Researcher: The target is the VCBS repeat-containing protein from Rotaria magnacalcarata.

Target sequence: MGIFLGYGNGNFTAQTTFATGSSPYSLAVGDFNSDNRLDVVVVNFANANIGIFLSQGNGTFSAQRTFATGSSPYSIAVGDLNNDNRLDVVVANAGSATVSILLGYGNGSFTTQMAFASGLYPTSVVVGDFNNDTQADIADGNSSGASVTVFLQTC

Starting minibinder: PSFEEMRSLVLELFEEVKELLGLSEEYEIVNIEGPELIEEDGKFRFRLKYELRNKDDPSDIISVESIYYPEYNMFSFTLYGGKKIFHILAQQ

Computed backbone of the complex, before any changes:
Amino acid sequence: MGIFLGYGNGNFTAQTTFATGSSPYSLAVGDFNSDNRLDVVVVNFANANIGIFLSQGNGTFSAQRTFATGSSPYSIAVGDLNNDNRLDVVVANAGSATVSILLGYGNGSFTTQMAFASGLYPTSVVVGDFNNDTQADIADGNSSGASVTVFLQTC
Amino acid sequence: PSFEEMRSLVLELFEEVKELLGLSEEYEIVNIEGPELIEEDGKFRFRLKYELRNKDDPSDIISVESIYYPEYNMFSFTLYGGKKIFHILAQQ
Repeated sequence: MGIFLGYGNGNFTAQTTFATGSSPYSLAVGDFNSDNRLDVVVVNFANANIGIFLSQGNGTFSAQRTFATGSSPYSIAVGDLNNDNRLDVVVANAGSATVSILLGYGNGSFTTQMAFASGLYPTSVVVGDFNNDTQADIADGNSSGASVTVFLQTC
Repeated sequence: PSFEEMRSLVLELFEEVKELLGLSEEYEIVNIEGPELIEEDGKFRFRLKYELRNKDDPSDIISVESIYYPEYNMFSFTLYGGKKIFHILAQQ
């Protein structure tokens, strides 16, 4: 089972396929290895992981590397969560009612996840500095039980 | 930190969350329970439960659960119930 990924250069005449995990529900783009090229991260819902595809600069991508999440990852957000100028990811795990934080090493790999309890069935997640303290914070929408969770990080 | 100090810190930070969500003017914090010490995977968590009650409509209540993660200095605030939370979710 695989997914077709489009190139982000505004040209759609060439499509290539890159194998993902099962049931990829969301993706994000960013420079995860500091090479000034946009890479792709997908959430693999059925495999309980994320997959990263590093851009090779010619419209091709590396083979997927996978990193474990909670159960049934549904949504992903990107930001710098520890102020090291390396992109990190936050994943909403609908099945385990958690949010995963994976910190980027700046080379296309991530730490083992840190898991935080959220509400029931989180399906949407965002990252930002919501309280203007220069620390990135997290918010997610929990579709079961109609709830919102906000995560504040303090120094 | 004592349970009382943790409760005060959680509620102080929650005022920022109330402002972020547009709840500061309409709702007051009531019925505070805890904090409760929880152990997960060999790590301690502190849980506080409380409510936001609408000043103009006491039947309009939002339930809140807060968890403090000491090893990460991370605080979670989960708000549910009431019409206001449903409106926030519908605007996504």

Modeller: Every structure and effect on binding discussed here comes from computation, not from measurement.

Researcher: How does the binder fare with E to K at position 16 and N to E at position 73?

Modeller: It is a poorer predicted binder, so the start remains the running best. In helix 1, E16 hydrogen-bonds to the target's N131, whereas K16 only rests against it. In strand 5, E73 keeps the backbone bonds to target T154 and adds contact with C155. The missing hydrogen bond may be the cost, but neither change is tested alone.

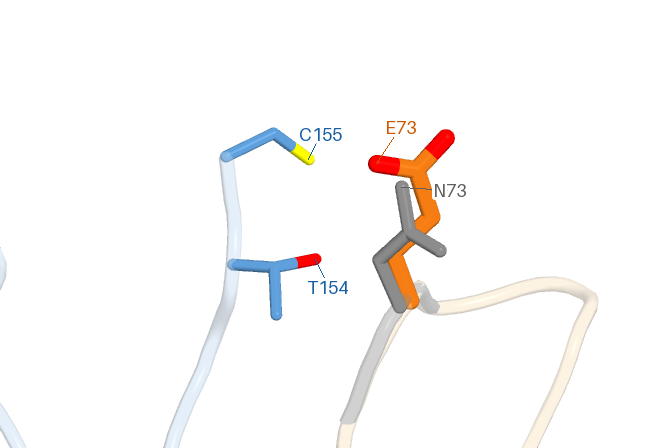
N to E at binder position 73, with the old side chain gray, the new one orange, and target T154 and C155 blue. In every panel, a dashed line is a polar contact in that particular model; only those that persist from model to model count as bonds in the text.

Researcher: What about L to R at position 20 with S to A at position 66?

Modeller: That gives a predicted loss. R20 keeps leucine's contact with target F130 and adds a hydrogen bond to the backbone of D129, while binder N73 gains contacts with target T154. Position 66, in strand 4, has no lasting target contact either way. These contacts don't explain the loss.

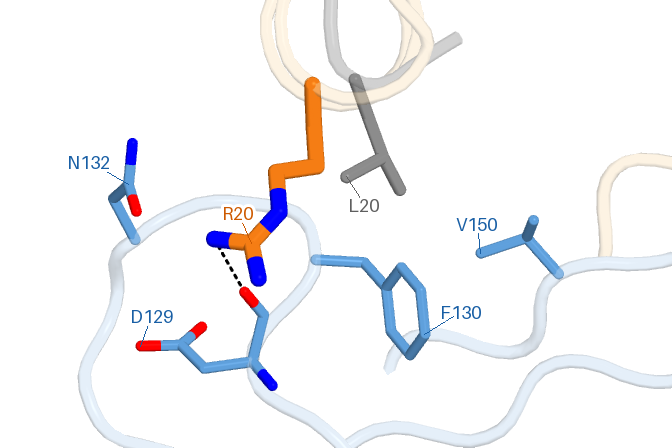
L to R at position 20, near target D129, F130, N132 and V150.

Researcher: And T to N at position 78 with L to Y at position 89?

Modeller: This mutant is a better predicted binder and becomes the running best. N78, in strand 5, preserves threonine's hydrogen bond and packing with target T149. In helix 2, L89 lies against target G141, A146, S147 and V148, but Y89 only grazes V126. Binder I85 and F86 now engage target G145, and binder L79 packs against target V148, though contacts with target A117 and Q153 go. The gain may come from this resettling around helix 2.

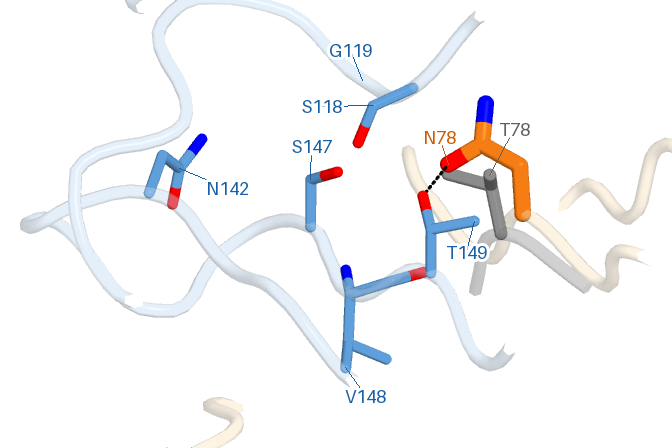
T to N at position 78, with target N142, S147, V148 and T149.

Researcher: On that design, what follows from Y to K at position 72 and A to F at position 90?

Modeller: A large predicted loss. The binder's loop residue Y72 covers target M114 and F116, while K72 reaches only F116. F90 meets target F130 where alanine just brushes V126, but binder I88 leaves target V126 and V148. A ring probably suits the greasy M114 and F116 patch better than a charged side chain, though either change could be responsible.

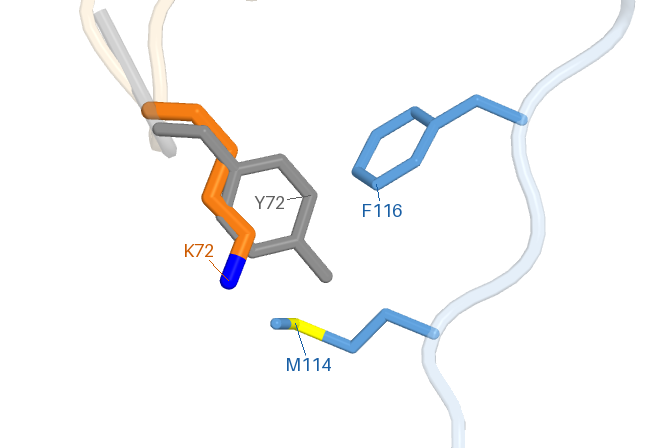
Y to K at position 72, beside target M114 and F116.

Researcher: Take E to Q at position 16, F to T at position 75 and L to S at position 79.

Modeller: The mutant is a far poorer predicted binder, with no reliable placement on the target. In the running best, F75 and L79 pair their backbones with target L152 and V148 and pack against T154 and V148, respectively. Small polar replacements plausibly strip hydrophobic support from this strand pairing. Q16 might also alter the bond to target N131.

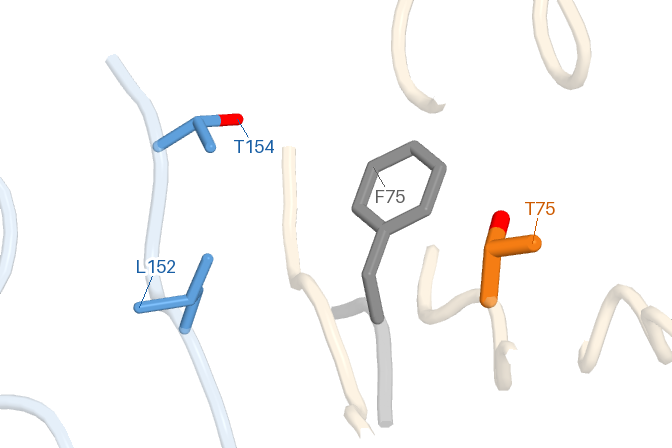
F to T at position 75, near target L152 and T154.

Researcher: How about L to Y at position 21 and N to E at position 78?

Modeller: The predicted loss is large, and the bound arrangement is too uncertain to read. Binder L21, in helix 1, lightly touches target V148 and V150, and binder N78 hydrogen-bonds to target T149. Tyrosine might crowd the first site, or the longer, charged glutamate might fit the second badly.

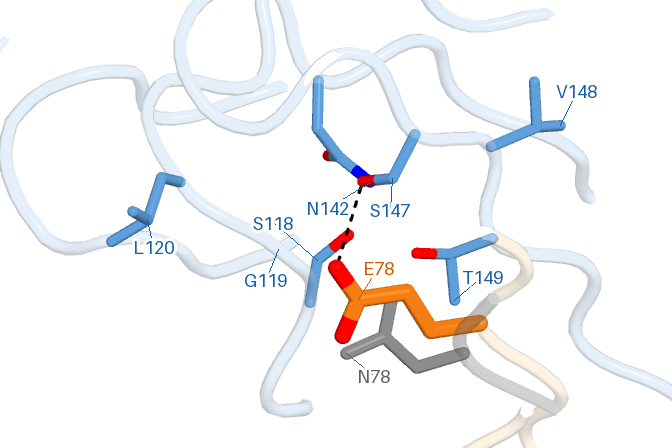
N to E at position 78, with target S118, N142, S147 and T149.

Researcher: What of E to R at position 16, F to R at position 86 and Y to F at position 89?

Modeller: Together they make a much poorer predicted binder. R16 touches target N131 without glutamate's hydrogen bond. R86 gives up phenylalanine's backbone bond to target G145 and its packing there and on S147 and V148. F89 settles against target G141, N142, S143, A146 and S147, but that added contact doesn't rescue the combination.

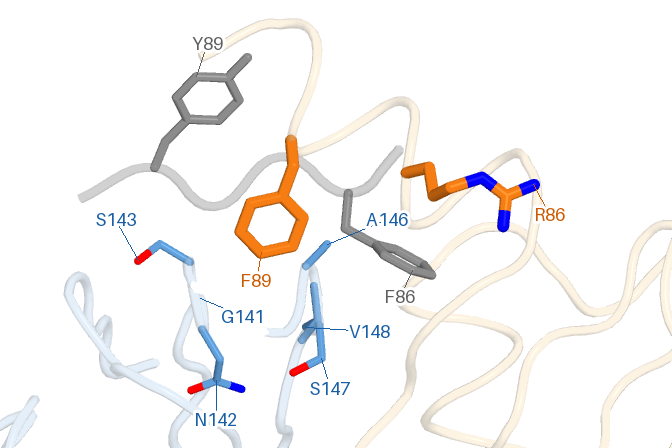
Y to F at position 89 and F to R at position 86, with the old binder overlaid on the new pose near target G141, N142, S143 and S147.

Researcher: Suppose E to R at position 16 comes with Y to W at position 80 and I to A at position 88.

Modeller: That brings a large predicted loss, and the binder shifts on the target. R16 again lacks the bond to target N131, while W80 keeps tyrosine's contact with target S147. A88 retains a backbone bond to target S124 but loses isoleucine's packing against S124, V126 and V148. Alanine may be too small to steady helix 2 there.

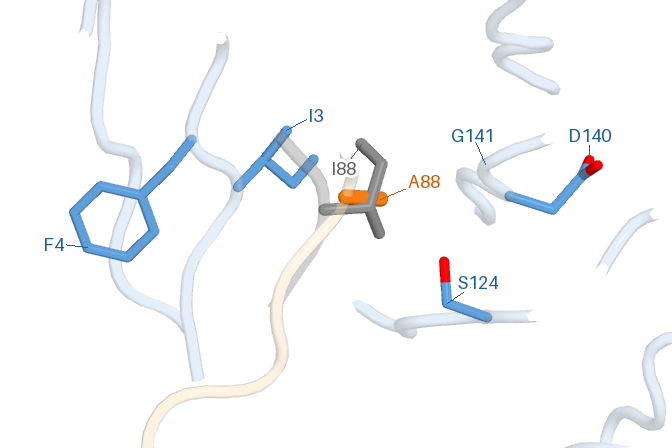
I to A at position 88, with the old binder overlaid on the new pose near target S124, D140 and G141.

Researcher: What does F to L at position 77 do?

Modeller: This change alone makes a far poorer predicted binder, which has no dependable bound position. F77 sits midway along strand 5, pairing its backbone with target V150 and packing against L152. Leucine is also hydrophobic and offers the same backbone groups, so the ring's size and shape appear to matter.

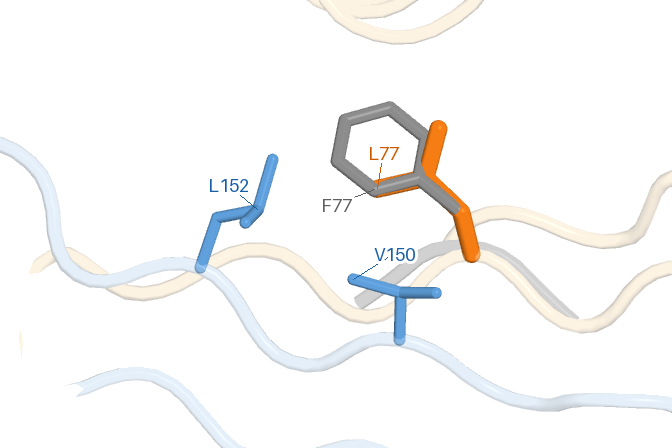
F to L at position 77, beside target V150 and L152.

Researcher: And L to I at position 20, E to S at position 33 and F to E at position 86?

Modeller: A predicted gain, so all three join the running best. I20 keeps leucine's contact with target F130, and loop position 33 has no lasting contact with the target before or after. E86 drops phenylalanine's contacts with target G145, S147 and V148. Meanwhile binder L21 packs against target V150, and binder Y69 and M74 recover their contacts with target A117 and Q153. Better seating elsewhere may outweigh what helix 2 gives up, but no single change can be credited.

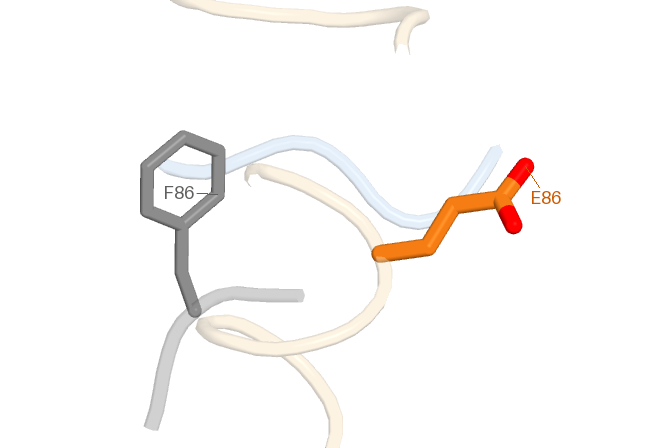
F to E at position 86, with the old binder overlaid on the new pose.

Researcher: From there, what about L to N at position 13, I to V at position 20 and N to G at position 78?

Modeller: The result is a large predicted loss, without a trustworthy model of the complex. In the running best, L13 and I20 rest against target T154 and F130, and N78 now hydrogen-bonds to target N142, S147 and T149. Glycine removes that amide and may loosen the strand, while the other changes probably thin helix 1's hydrophobic face.

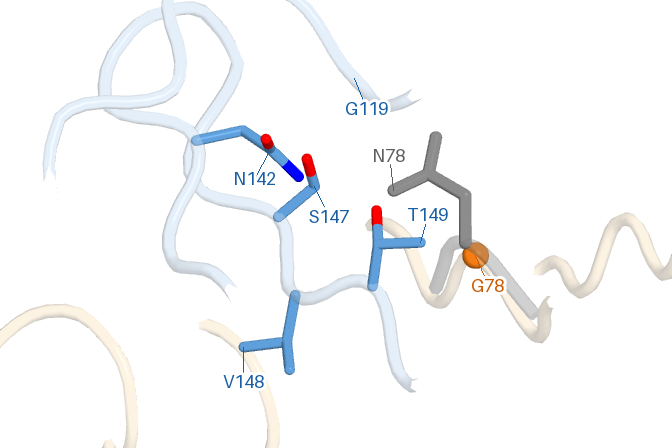
N to G at position 78, near target N142, S147 and T149.

Researcher: How does Y to V at position 89 compare?

Modeller: It is a poorer predicted binder. In this running best, Y89 spreads across target G141, N142, S143 and A146. V89 reaches just A146 and S147 on the target. Valine seems too short to cover the patch, and its branched shape is also less suited to a helix.

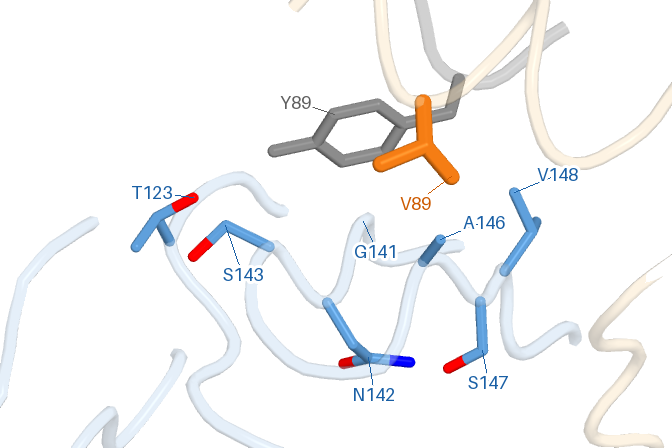
Y to V at position 89, with target G141, N142, S143, A146 and S147.

Researcher: Consider E to Y at position 16, F to L at position 77 and Y to N at position 80.

Modeller: This mutant is a much poorer predicted binder, and where it would sit is unclear. It replaces the glutamate that bonds to target N131 and the two rings that lie against target L152 and S147. Leucine at binder position 77 gives a large predicted loss by itself on an earlier design, so it may be enough here too; the effects of the other two changes can't be separated.

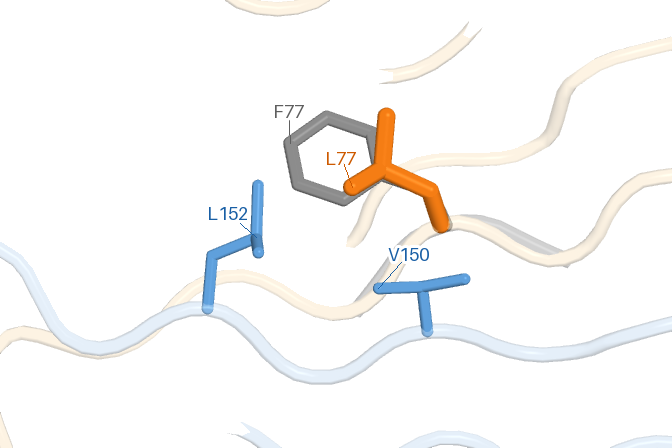
F to L at position 77, near target V150 and L152.

Researcher: What about L to M at position 13?

Modeller: That yields a predicted gain and a new running best. L13 contacts target T154, and M13 keeps that contact while also reaching target L152. The longer, flexible side chain probably extends the hydrophobic cluster that binder V17 and F77 form around that leucine.

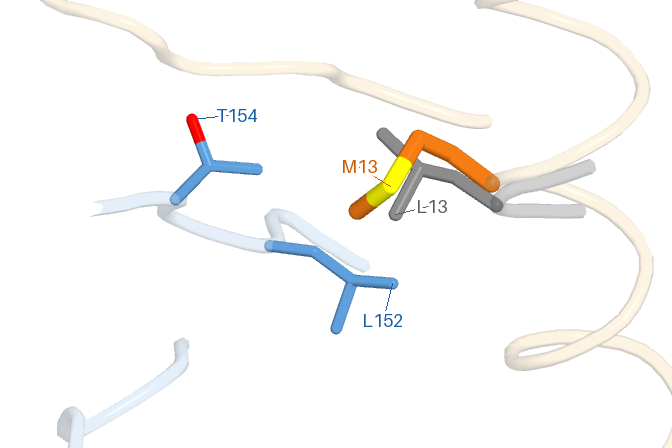
L to M at position 13, beside target L152 and T154.

Researcher: And Y to F at position 89?

Modeller: A predicted loss. F89 keeps tyrosine's contacts with target G141, N142 and A146 but no longer reaches S143. A new backbone hydrogen bond from binder Y72 to target Q153 doesn't make up the difference. The two side chains differ only by a hydroxyl, so its extra reach or polarity seems to suit this patch.

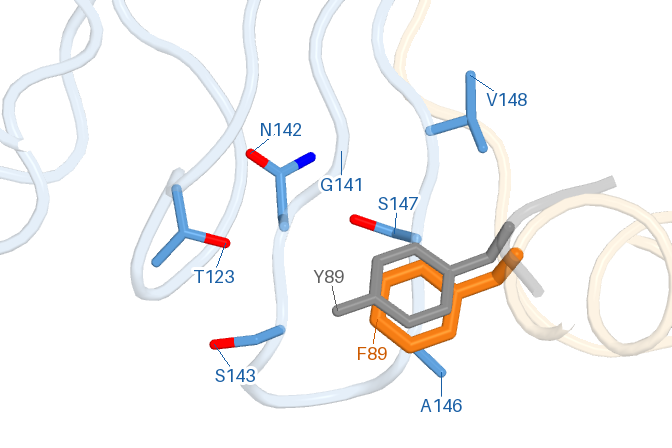
Y to F at position 89, with target G141, N142, S143 and A146.

Researcher: What happens with N to Y at position 73, Y to P at position 89 and Q to Y at position 92?

Modeller: The three give a large predicted loss. Y73 preserves the backbone pairing with target T154. P89 loses all of tyrosine's contacts and, lacking a backbone amide hydrogen, may distort helix 2. At the binder's tail, Y92 trades glutamine's hydrogen bond to target S124 for a glancing touch on V126. The lost contacts point toward binder positions 89 and 92 without separating them.

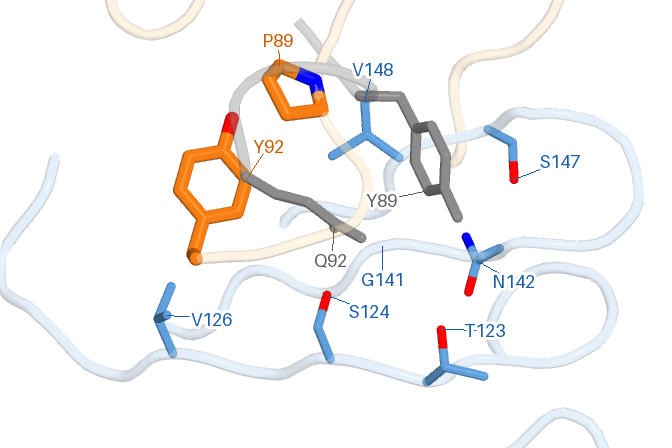
Y to P at position 89 and Q to Y at position 92, near target S124, V126, G141 and N142.

Researcher: How about I to N at position 67, Y to K at position 72 and Y to P at position 80?

Modeller: That is a far poorer predicted binder, with no convincing fit to the target. In the running best, strand 4's I67 skims target A117, Y72 covers target M114 and F116, and Y80 leans on target S147. Proline may disrupt strand 5, lysine again removes the ring from a hydrophobic patch, and asparagine might unsettle the binder's own packing.

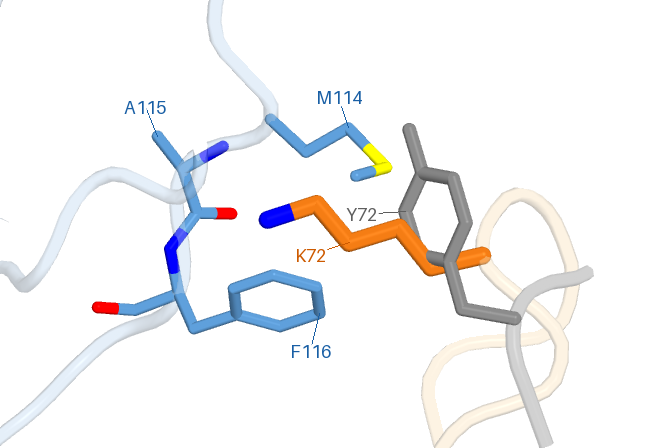
Y to K at position 72, with the mutant overlaid on the earlier design's pose near target M114, A115 and F116.

Researcher: Which design comes out best overall?

Modeller: The one carrying L to M at position 13, L to I at position 20, E to S at position 33, T to N at position 78, F to E at position 86 and L to Y at position 89. It is a far better predicted binder than the start, and its interface is modelled with confidence.

Final sequence: PSFEEMRSLVLEMFEEVKEILGLSEEYEIVNISGPELIEEDGKFRFRLKYELRNKDDPSDIISVESIYYPEYNMFSFNLYGGKKIEHIYAQQ

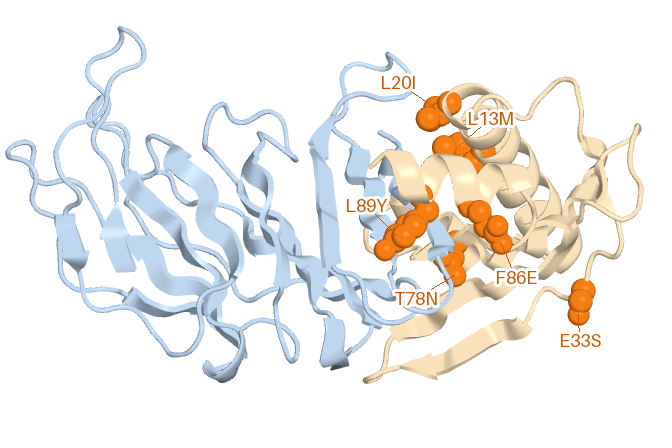
The whole final complex, with the target pale blue, the binder pale orange and the side chains that differ from the start as orange spheres.

Researcher: So what does this target want from a binder?

Modeller: The predictions favor a strand that pairs with the target's own, with binder positions 73, 75, 77 and 79 bonding backbone to backbone with target T154, L152, V150 and V148. Hydrophobic side chains appear to support that pairing, most clearly F77, where even leucine falls short. From helix 1, methionine at position 13 is preferred to leucine, while V17, I20 and L21 cover target F130, V150 and L152, and E16 bonds to target N131. Binder Y69, Y72 and M74 gather around target F116.

For the more polar surface near target N142, the favored design offers the amide of binder N78 and a tyrosine at position 89, which outdoes both phenylalanine and valine in predicted binding.

The predictions also lean against small polar residues at binder positions 13, 75 and 79, positive charge at 16, 20 or 72, glycine or glutamate at 78, alanine at 88, and proline at 80 or 89. Those warnings are less certain, because each comes from mutants with several changes at once.